Engineer: The target is an archaeal [5-(aminomethyl)furan-3-yl]methyl phosphate kinase, or possibly one domain of it: MFVVKFGGSLIDCARDVVSDLADYADRSKQCILLVPGGGIFADMVRNVDARMHLSSDASHWMALLAMEQYGLLLCDGTGASSVRGKPDGNGVFVLLPYHLFCMEDRMEQHSWDVTGDTIAAWIANKYKYNFIKATDVQGIYIKEDVVEEICASKLSGLDTCVDRALPGFLLTNGLTCRVVCGLRAEPIITAIEQDRGGTLIKNC

The starting binder is a nanobody, numbered sequentially along its chain: QVQLVESGGALVQPGGSLRLSCAASGFTYRPGLMRWYRQAPGKEREWVAGMYVSNGQTSYEDSVKGRFTISRDDARNTVYLQMNSLKPEDTAVYYCNVVSAYSYWGQGTQVTVSS

Predicted complex (target, then binder):
């Protein structure tokens, strides 16, 4: 069972990639839970915050609603189904996270550092699912090259393709995350089937 | 066909400022990572600054922190390097690097800091 954080920057290929994942999940009898990023929808929330100086609470809830907007795009014509909690059965499911967080104890802080990555990690930890991040680069770059593996502790204080809060969350909760390119379905499928590709963020 | 065109390299005096530009075209998908590198004569190419498109996070090599700023114009698909308080050791050819499905390089622009 897999949580895949599906990056908002993938919007231009998103429905094609999700369609391919849905076909794969049907053939392979897999359950794949996509946690949508915020994408251009979250960018609008950031623009409003910059102009109107939103409270941290307002920004947090508006960011969750932005994730739902992107999530509905991921479902549109792709064969993926939206869910508001743990999926049941096989296929591709897209989490609409707003109501889940209304009913749960919220995360420790409401800030822009607590974004799609830590929400997806929290869901993976809650459901005991494997955690993959699909993004618009091949993995985590150190200097010129994608690294195959990296300790989460080494990511602390680095600015990479993962959100600043993610390394600390992984360490605190004993989690790993595999970061792969999501411009095509193939790197995601390879991560699911072979536990390979991109960058593995290790709990160390 | 992906193309990267750097511009803005010049001769400047120590303490001066310069802004480099890199215009990117020919991508099927917007680049996910935009970086600046430099290479001084007889030295290896070194990373200077980087920016992730997905979350806007930036990073800098220690010797340029506080002096250089990487930025982006999404509408023009252009990345910039604002260089302030230039020193003779900043003299190099500056290269634009962008990452999408592959890593692509520009041909470079010469920056010379000399009195």
């Amino acid at each position: 069972m897999f949580v895949v954080k599906f990056g908002g920057s993938l919007i231009d290929c998103a429905r094609d990639v999700v369609s391919d994942l849905a076909d794969y999940a049907d053939r392979s009898k897999q359950c794949i839970l996509l946690v949508p990023g915020g994408g251009i929808f979250a960018d609008m929330v950031r623009n409003v915050d910059a102009r109107m100086h939103l409270s941290s609470d307002a920004s947090h809830w508006m960011a969750l609603l932005a994730m739902e907007q992107y999530g509905l795009l991921l479902c549109d014509g792709t064969g993926a189904s939206s869910v508001r909690g743990k999926p049941d059965g096989n296929g591709v499911f897209v989490l609409l996270p707003y109501h889940l967080f209304c009913m749960e104890d919220r995360m420790e802080q409401h800030s822009w550092d607590v974004t799609g990555d830590t929400i997806a990690a929290w869901i993976a930890n809650k459901y005991k699912y494997n955690f993959i991040k699909a993004t618009d680069v091949q993995g985590i770059y150190i200097k010129e090259d994608v690294v195959e593996e990296i300790c989460a502790s080494k990511l602390s204080g680095l600015d990479t393709c993962v959100d600043r809060a993610l390394p600390g969350f992984l360490l605190t909760n004993g989690l790993t995350c595999r970061v792969v390119c999501g411009l095509r379905a193939e790197p995601i499928i390879t991560a699911i089937e072979q536990d390979r590709g991109g960058t593995l963020i290790k709990n160390c | 066909q992906v193309q990267l065109v750097e511009s803005g390299g010049a001769l400047v005096q120590p303490g001066g400022s310069l802004r480099l530009s890199c215009a990117a075209s020919g991508f099927t998908y917007r680049p996910g990572l935009m970086r600046w590198y430099r290479q001084a004569p007889g030295k290896e190419r070194e990373w200077v600054a980087g920016m992730y498109v997905s979350n806007g996070q930036t990073s800098y090599e220690d010797s340029v922190k506080g002096r250089f700023t990487i930025s982006r114009d999404d509408a023009r698909n252009t990345v910039y390097l604002q260089m302030n308080s230039l020193k003779p050791e900043d003299t190099a050819v500056y290269y634009c690097n962008v990452v999408s499905a592959y890593s692509y390089w520009g041909q470079g622009t010469q920056v010379t800091v000399s009195s």

Where do they meet?

Analyst: On target loops comprising S9, D136 to Y141, K143, E144, D159 to V162, L183 and R184. The binder's CDR1 reaches L183, Y141 and K143, its CDR2 lies along D159 to V162, and its CDR3 meets Q138 and Y141. All structures and outcomes here are computed predictions, with no binding measurements behind them.

Engineer: Substitutions are in the binder, and each mutant is compared with the parent sequence, the best design so far. Does Q57K with A101L retain, exceed or fall short of its binding?

Analyst: It is predicted to fall short. In CDR2, Q57 rests against target D159 and hydrogen-bonds to the backbone of T160 and V162. In CDR3, A101's backbone bonds to target Q138. The mutant has no reliable placement, and neither substitution can be blamed individually.

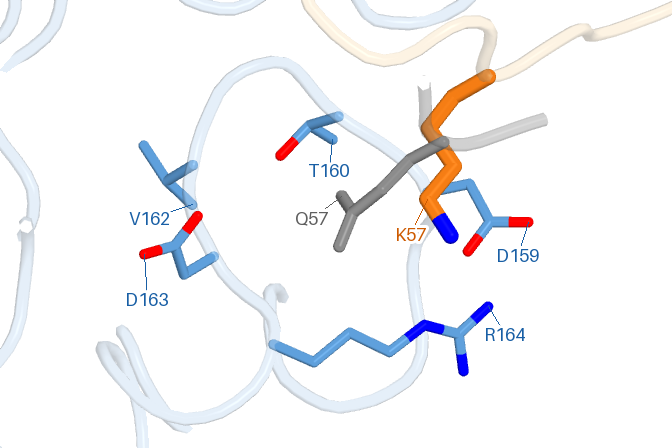
Q57K near target D159, T160 and V162, with the old side chain gray, the new one orange and target residues blue. Each close-up shows one of several predicted models, with close polar atoms joined by dashes; some don't hold up in repeat predictions, and the text doesn't count them.

Engineer: Does Y29I with L33I compromise binding?

Analyst: Yes, severely, in the prediction. Both are in CDR1, where Y29 lies against target D12, C13 and L183, and L33 against Y141. Isoleucine is hydrophobic too, but branches close to the backbone and may fit these surfaces poorly. No dependable complex emerges.

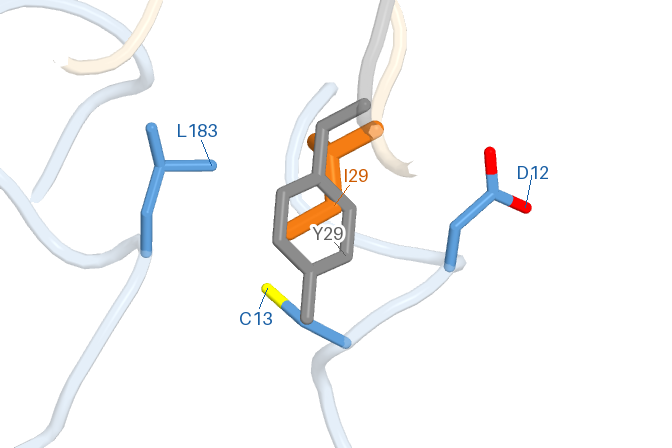
Y29I beside target D12, C13 and L183.

Engineer: How does binding shift, if at all, with Q57R and S100G?

Analyst: Predicted binding hardly shifts. R57 keeps glutamine's contacts but approaches the like-charged target R164. G100, in CDR3, loses serine's backbone bond to Q138. Binder W47 gains target K143 and E144, and Y52 gains V137, while R35 loses its bond to K143. Gains and losses may cancel.

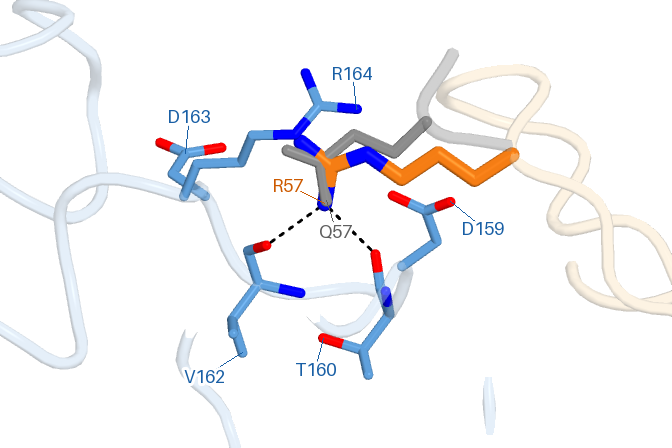
Q57R among target D159, T160, V162 and R164.

Engineer: I'm tempted to drop G32F with V53F. Would I miss a better binder?

Analyst: No, predicted binding declines steeply. G32 in CDR1 only grazes target D136 and V137, and V53 in CDR2 grazes D136. The mutant cannot be placed with confidence, perhaps because there is too little room for two rings.

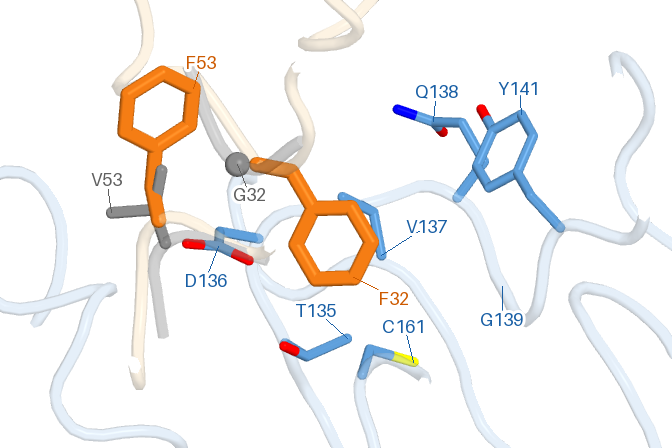
G32F and V53F overlaid on the parent pose, near target D136 and V137.

Engineer: My colleague thinks Y52G binds more poorly than the parent sequence. Is that true?

Analyst: Yes, it is predicted to be far poorer. This CDR2 tyrosine spreads across target D159, T160 and C161. Glycine removes the whole side chain and leaves the binding mode uncertain, which suggests that the ring is an anchor.

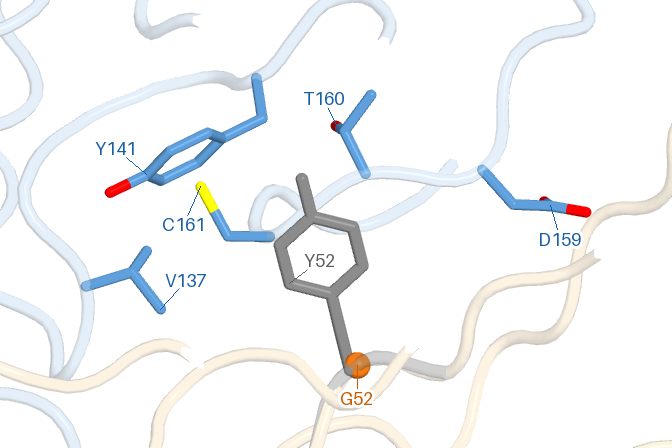
Y52G overlaid on the parent pose, near target D159, T160 and C161.

Engineer: Does Y29F with S100G retain, exceed or fall short of the parent's binding?

Analyst: It is expected to retain it. F29 covers target D12, C13 and L183 just as tyrosine does, so the hydroxyl seems dispensable. G100 again gives up the backbone bond to Q138 and only skims the surface, with no evident net cost.

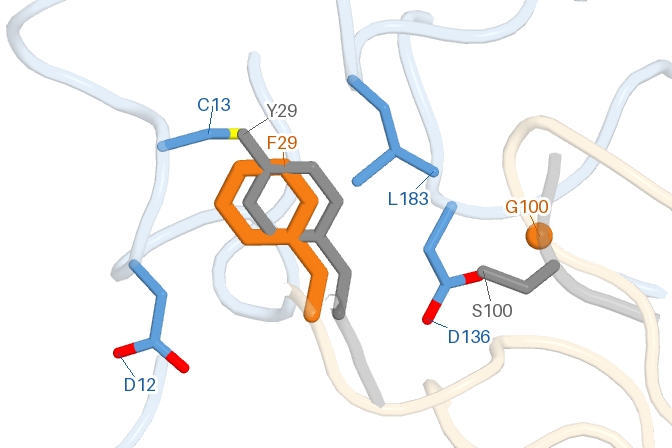
Y29F and S100G with target D12, C13, D136 and L183.

Engineer: Does R35V with N55K compromise binding?

Analyst: Yes, the predicted loss is large. R35 in CDR1 hydrogen-bonds to the backbone of target K143, and N55 in CDR2 to that of T160. Valine cannot make such a side-chain bond, and lysine has a longer reach than asparagine. Either could explain why no convincing pose remains.

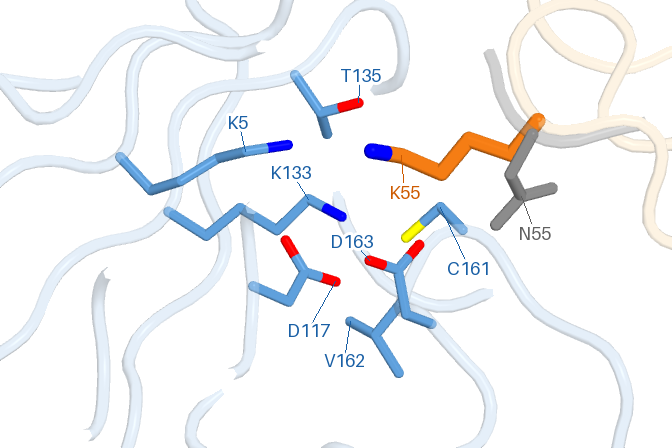
N55K overlaid on the parent pose, near target K133, C161, V162 and D163.

Engineer: Can you tell me how binding shifts with L33W?

Analyst: Sharply downward, in the prediction. Leucine gives target Y141 a compact hydrophobic partner. Tryptophan is much bulkier and probably does not fit, though the mutant's placement is too doubtful to show a particular clash.

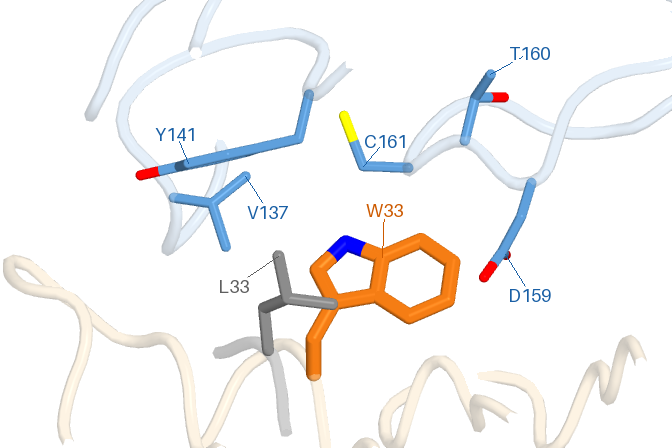
L33W near target V137, Y141 and C161.

Engineer: If I leave out L33F with S100L, do I miss a better binder?

Analyst: No, it is expected to bind far more weakly. The parent has L33 against target Y141 and S100's backbone bonded to Q138, whereas the mutant has no trustworthy interface. Both substitutions add bulk, so crowding is plausible at either.

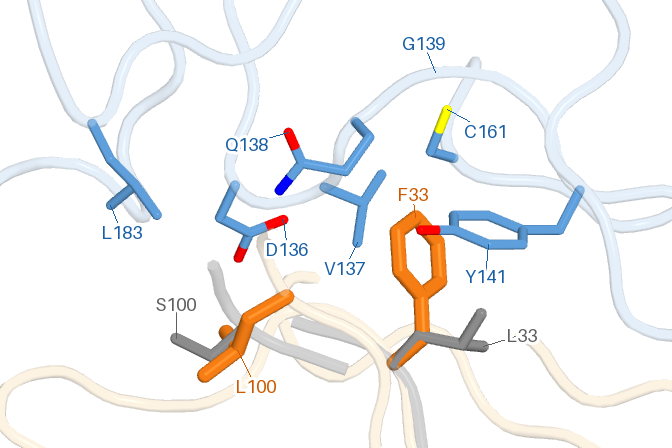
L33F and S100L overlaid on the parent pose, near target Q138, Y141 and L183.

Engineer: Is my colleague right that V53I binds more poorly?

Analyst: No, predicted binding is comparable. Valine merely brushes target D136, and isoleucine makes no lasting contact. Binder W47 gains target K143, and Y52 gains V137 and a bond to Y141's backbone, but these bring no clear benefit. The parent sequence stays.

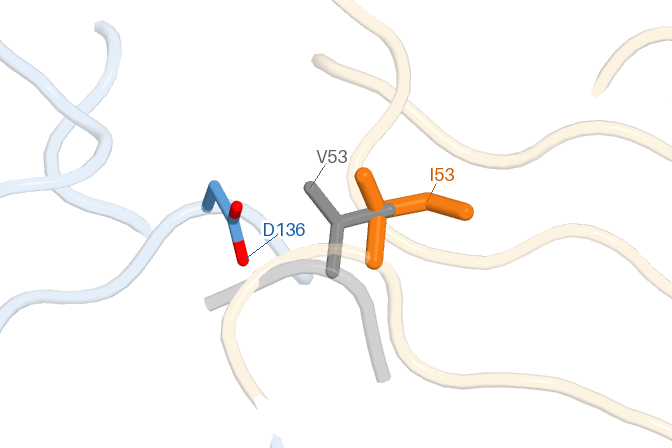
V53I near target D136.

Engineer: Does L33F alone retain, exceed or fall short of the parent's binding?

Analyst: It falls short in the prediction. Leucine's contact with target Y141 gives way to an uncertain pose, so a nearby tyrosine does not guarantee useful ring stacking. The loss is milder than with S100L included, suggesting that L100 adds its own penalty.

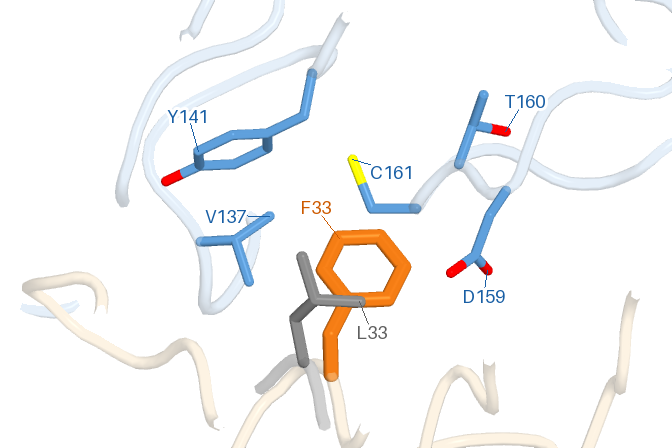
L33F near target V137, Y141 and C161.

Engineer: Does Q57G compromise binding?

Analyst: No, it is a large predicted improvement and becomes the parent sequence. Glycine loses the bonds to target T160 and V162 and scarcely reaches D159. Binder R35 loses its bond to K143, and V99 its contact with Y141. Meanwhile W47 gains target K143 and E144, and Y52 gains V137. Those gains also appear with Q57R and S100G, so contacts alone do not explain the result. Glycine may let CDR2 settle more comfortably.

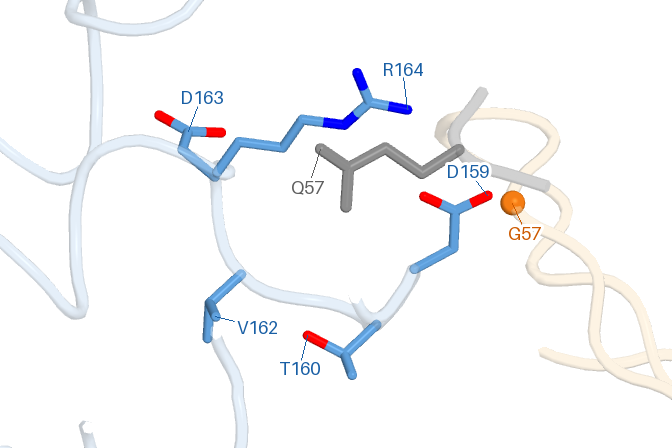
Q57G beside target D159, T160 and V162.

Engineer: How does binding shift when L33I is added to this parent?

Analyst: Predicted binding shifts downward. Isoleucine keeps target Y141 and adds V137, and framework Y37 gains a hydrogen bond to target E144. The contacts do not account for the decline, but with tryptophan and phenylalanine also faring worse, leucine's particular shape seems to matter.

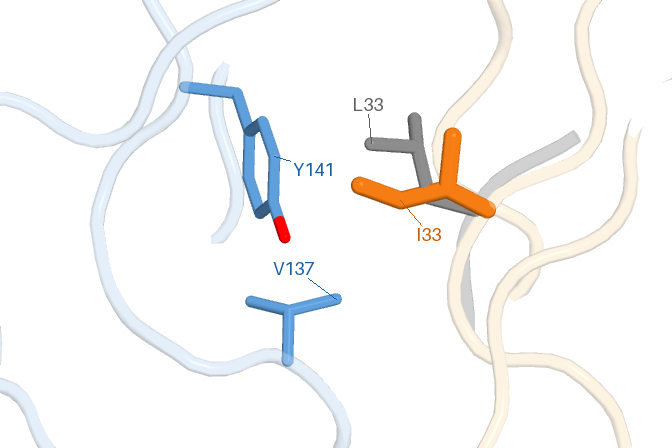
L33I with target V137 and Y141.

Engineer: I'm tempted to drop G57R with A101L. Would that mean missing a better binder?

Analyst: No, modelled binding declines. R57 forms a salt bridge with target D159 but sits near the positive R164. Where A101 now only skims target Q138 and L183, L101 bonds to Q138 through its backbone and leans on L183 and R184. Binder Y29 loses D12. Giving up glycine may outweigh the new contacts.

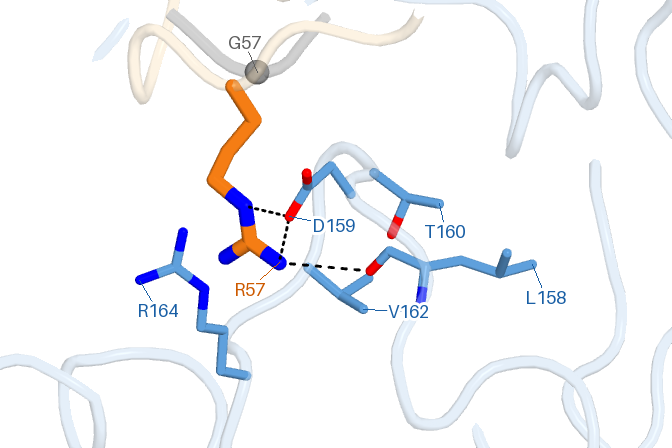
G57R near target D159 and R164.

Engineer: My colleague expects P31M with A101L to bind more poorly. What is your opinion?

Analyst: It is predicted to bind more strongly, and becomes the parent sequence. L101 again makes the Q138 backbone bond and lies against target R184. Neither proline nor methionine at 31 holds a target contact, but neighboring R30 gains target S9 and a salt bridge with D136, while Y29 loses D12 and C13. Removing proline may free CDR1 to rearrange, though neither substitution is tested alone.

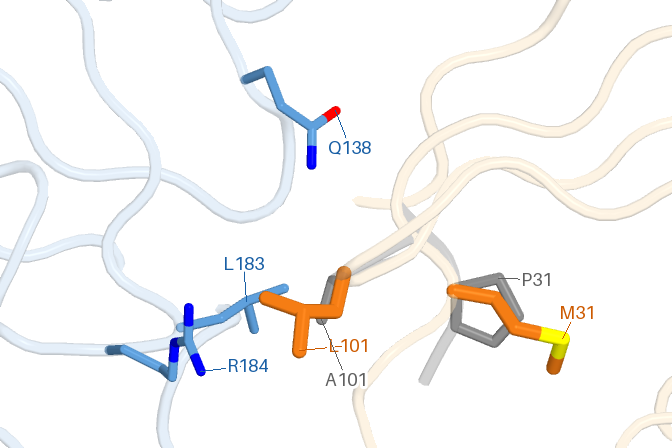
A101L and P31M with target Q138, L183 and R184.

Engineer: Does Y52S with V99R retain, exceed or fall short of that binding?

Analyst: It is predicted to fall far short. Y52 now spans target V137, T160 and C161 and bonds to Y141's backbone, while V99 in CDR3 is back against Y141. Serine removes the ring, arginine puts charge at a hydrophobic contact, and no credible pose results. This fits Y52G, although V99R may contribute.

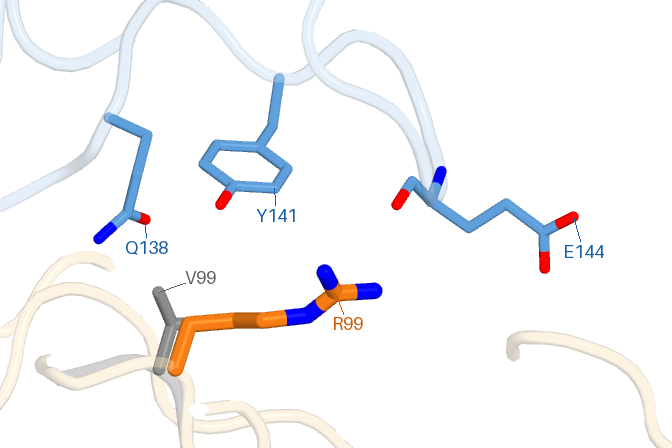
V99R overlaid on the parent pose, near target Q138, Y141 and E144.

Engineer: Does R35S with V99P compromise binding?

Analyst: Yes, heavily, in the prediction. R35 bonds to the backbone of target E144 in this parent, which serine seems too short to reach. P99 only grazes Y141. The R30 salt bridge and S100's bond to Q138 also disappear, and a new backbone bond from binder T58 to target D159 evidently does not compensate.

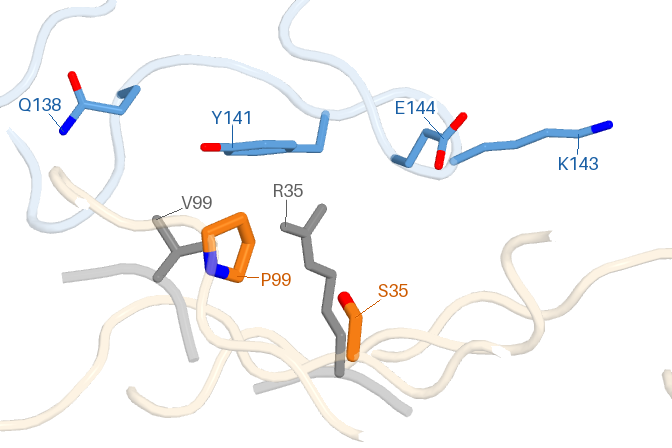
V99P and R35S with target Q138, Y141, K143 and E144.

Engineer: How does binding shift with R30L and G32I?

Analyst: It is predicted to drop a long way. Leucine cannot reproduce R30's salt bridge with target D136, and isoleucine adds bulk where G32 sits near D136 and V137. The mutant's position is unresolved, and either substitution could be responsible.

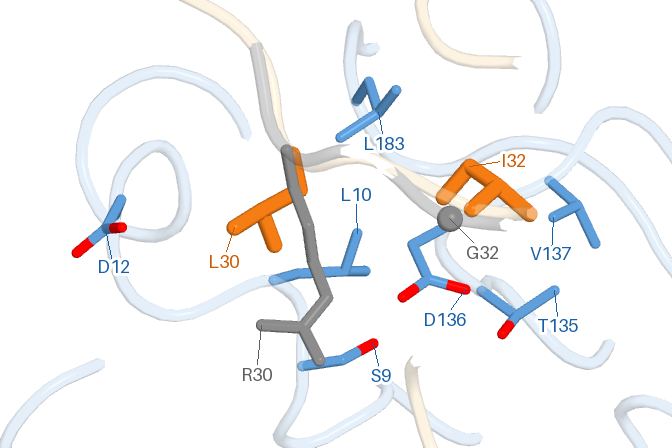
R30L and G32I overlaid on the parent pose, near target S9, D136 and V137.

Engineer: Which design comes out best overall?

Analyst: The one carrying P31M, Q57G and A101L, with a confident modelled interface and far better predicted binding than the start: QVQLVESGGALVQPGGSLRLSCAASGFTYRMGLMRWYRQAPGKEREWVAGMYVSNGGTSYEDSVKGRFTISRDDARNTVYLQMNSLKPEDTAVYYCNVVSLYSYWGQGTQVTVSS

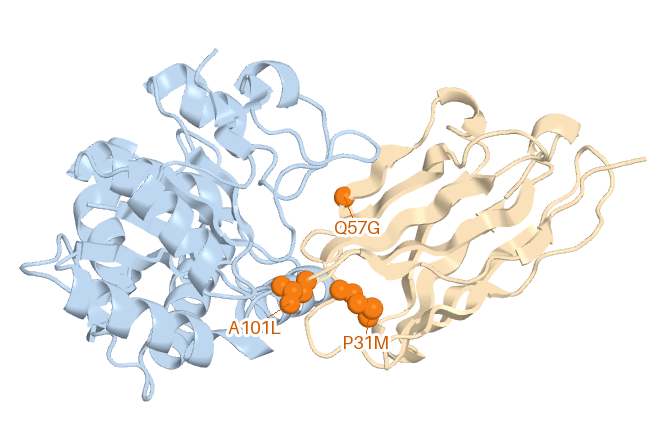
The final complex, with the target pale blue, the binder pale orange and side chains that differ from the start as orange spheres.

Engineer: What does this target want from a binder?

Analyst: The predictions favor leucine at binder position 33 against target Y141, tyrosine at 52 across V137, T160 and C161, and glycine at 57. Single substitutions support each of these choices.

Evidence from pairs is less certain. It favors R30 opposite target D136, R35 and N55 for bonds to the target backbone, V99 against Y141, and M31 together with L101, which meets Q138 and R184. Either tyrosine or phenylalanine appears to serve at 29, beside L183. Framework Y37 and W47 cover the K143 and E144 loop, but are never varied.

The predictions argue against rings or isoleucine at 33, small residues at 52, long positive side chains in place of G57, and probably bulk at 32 or 100. At this site, they appear to reward fit more than added contacts.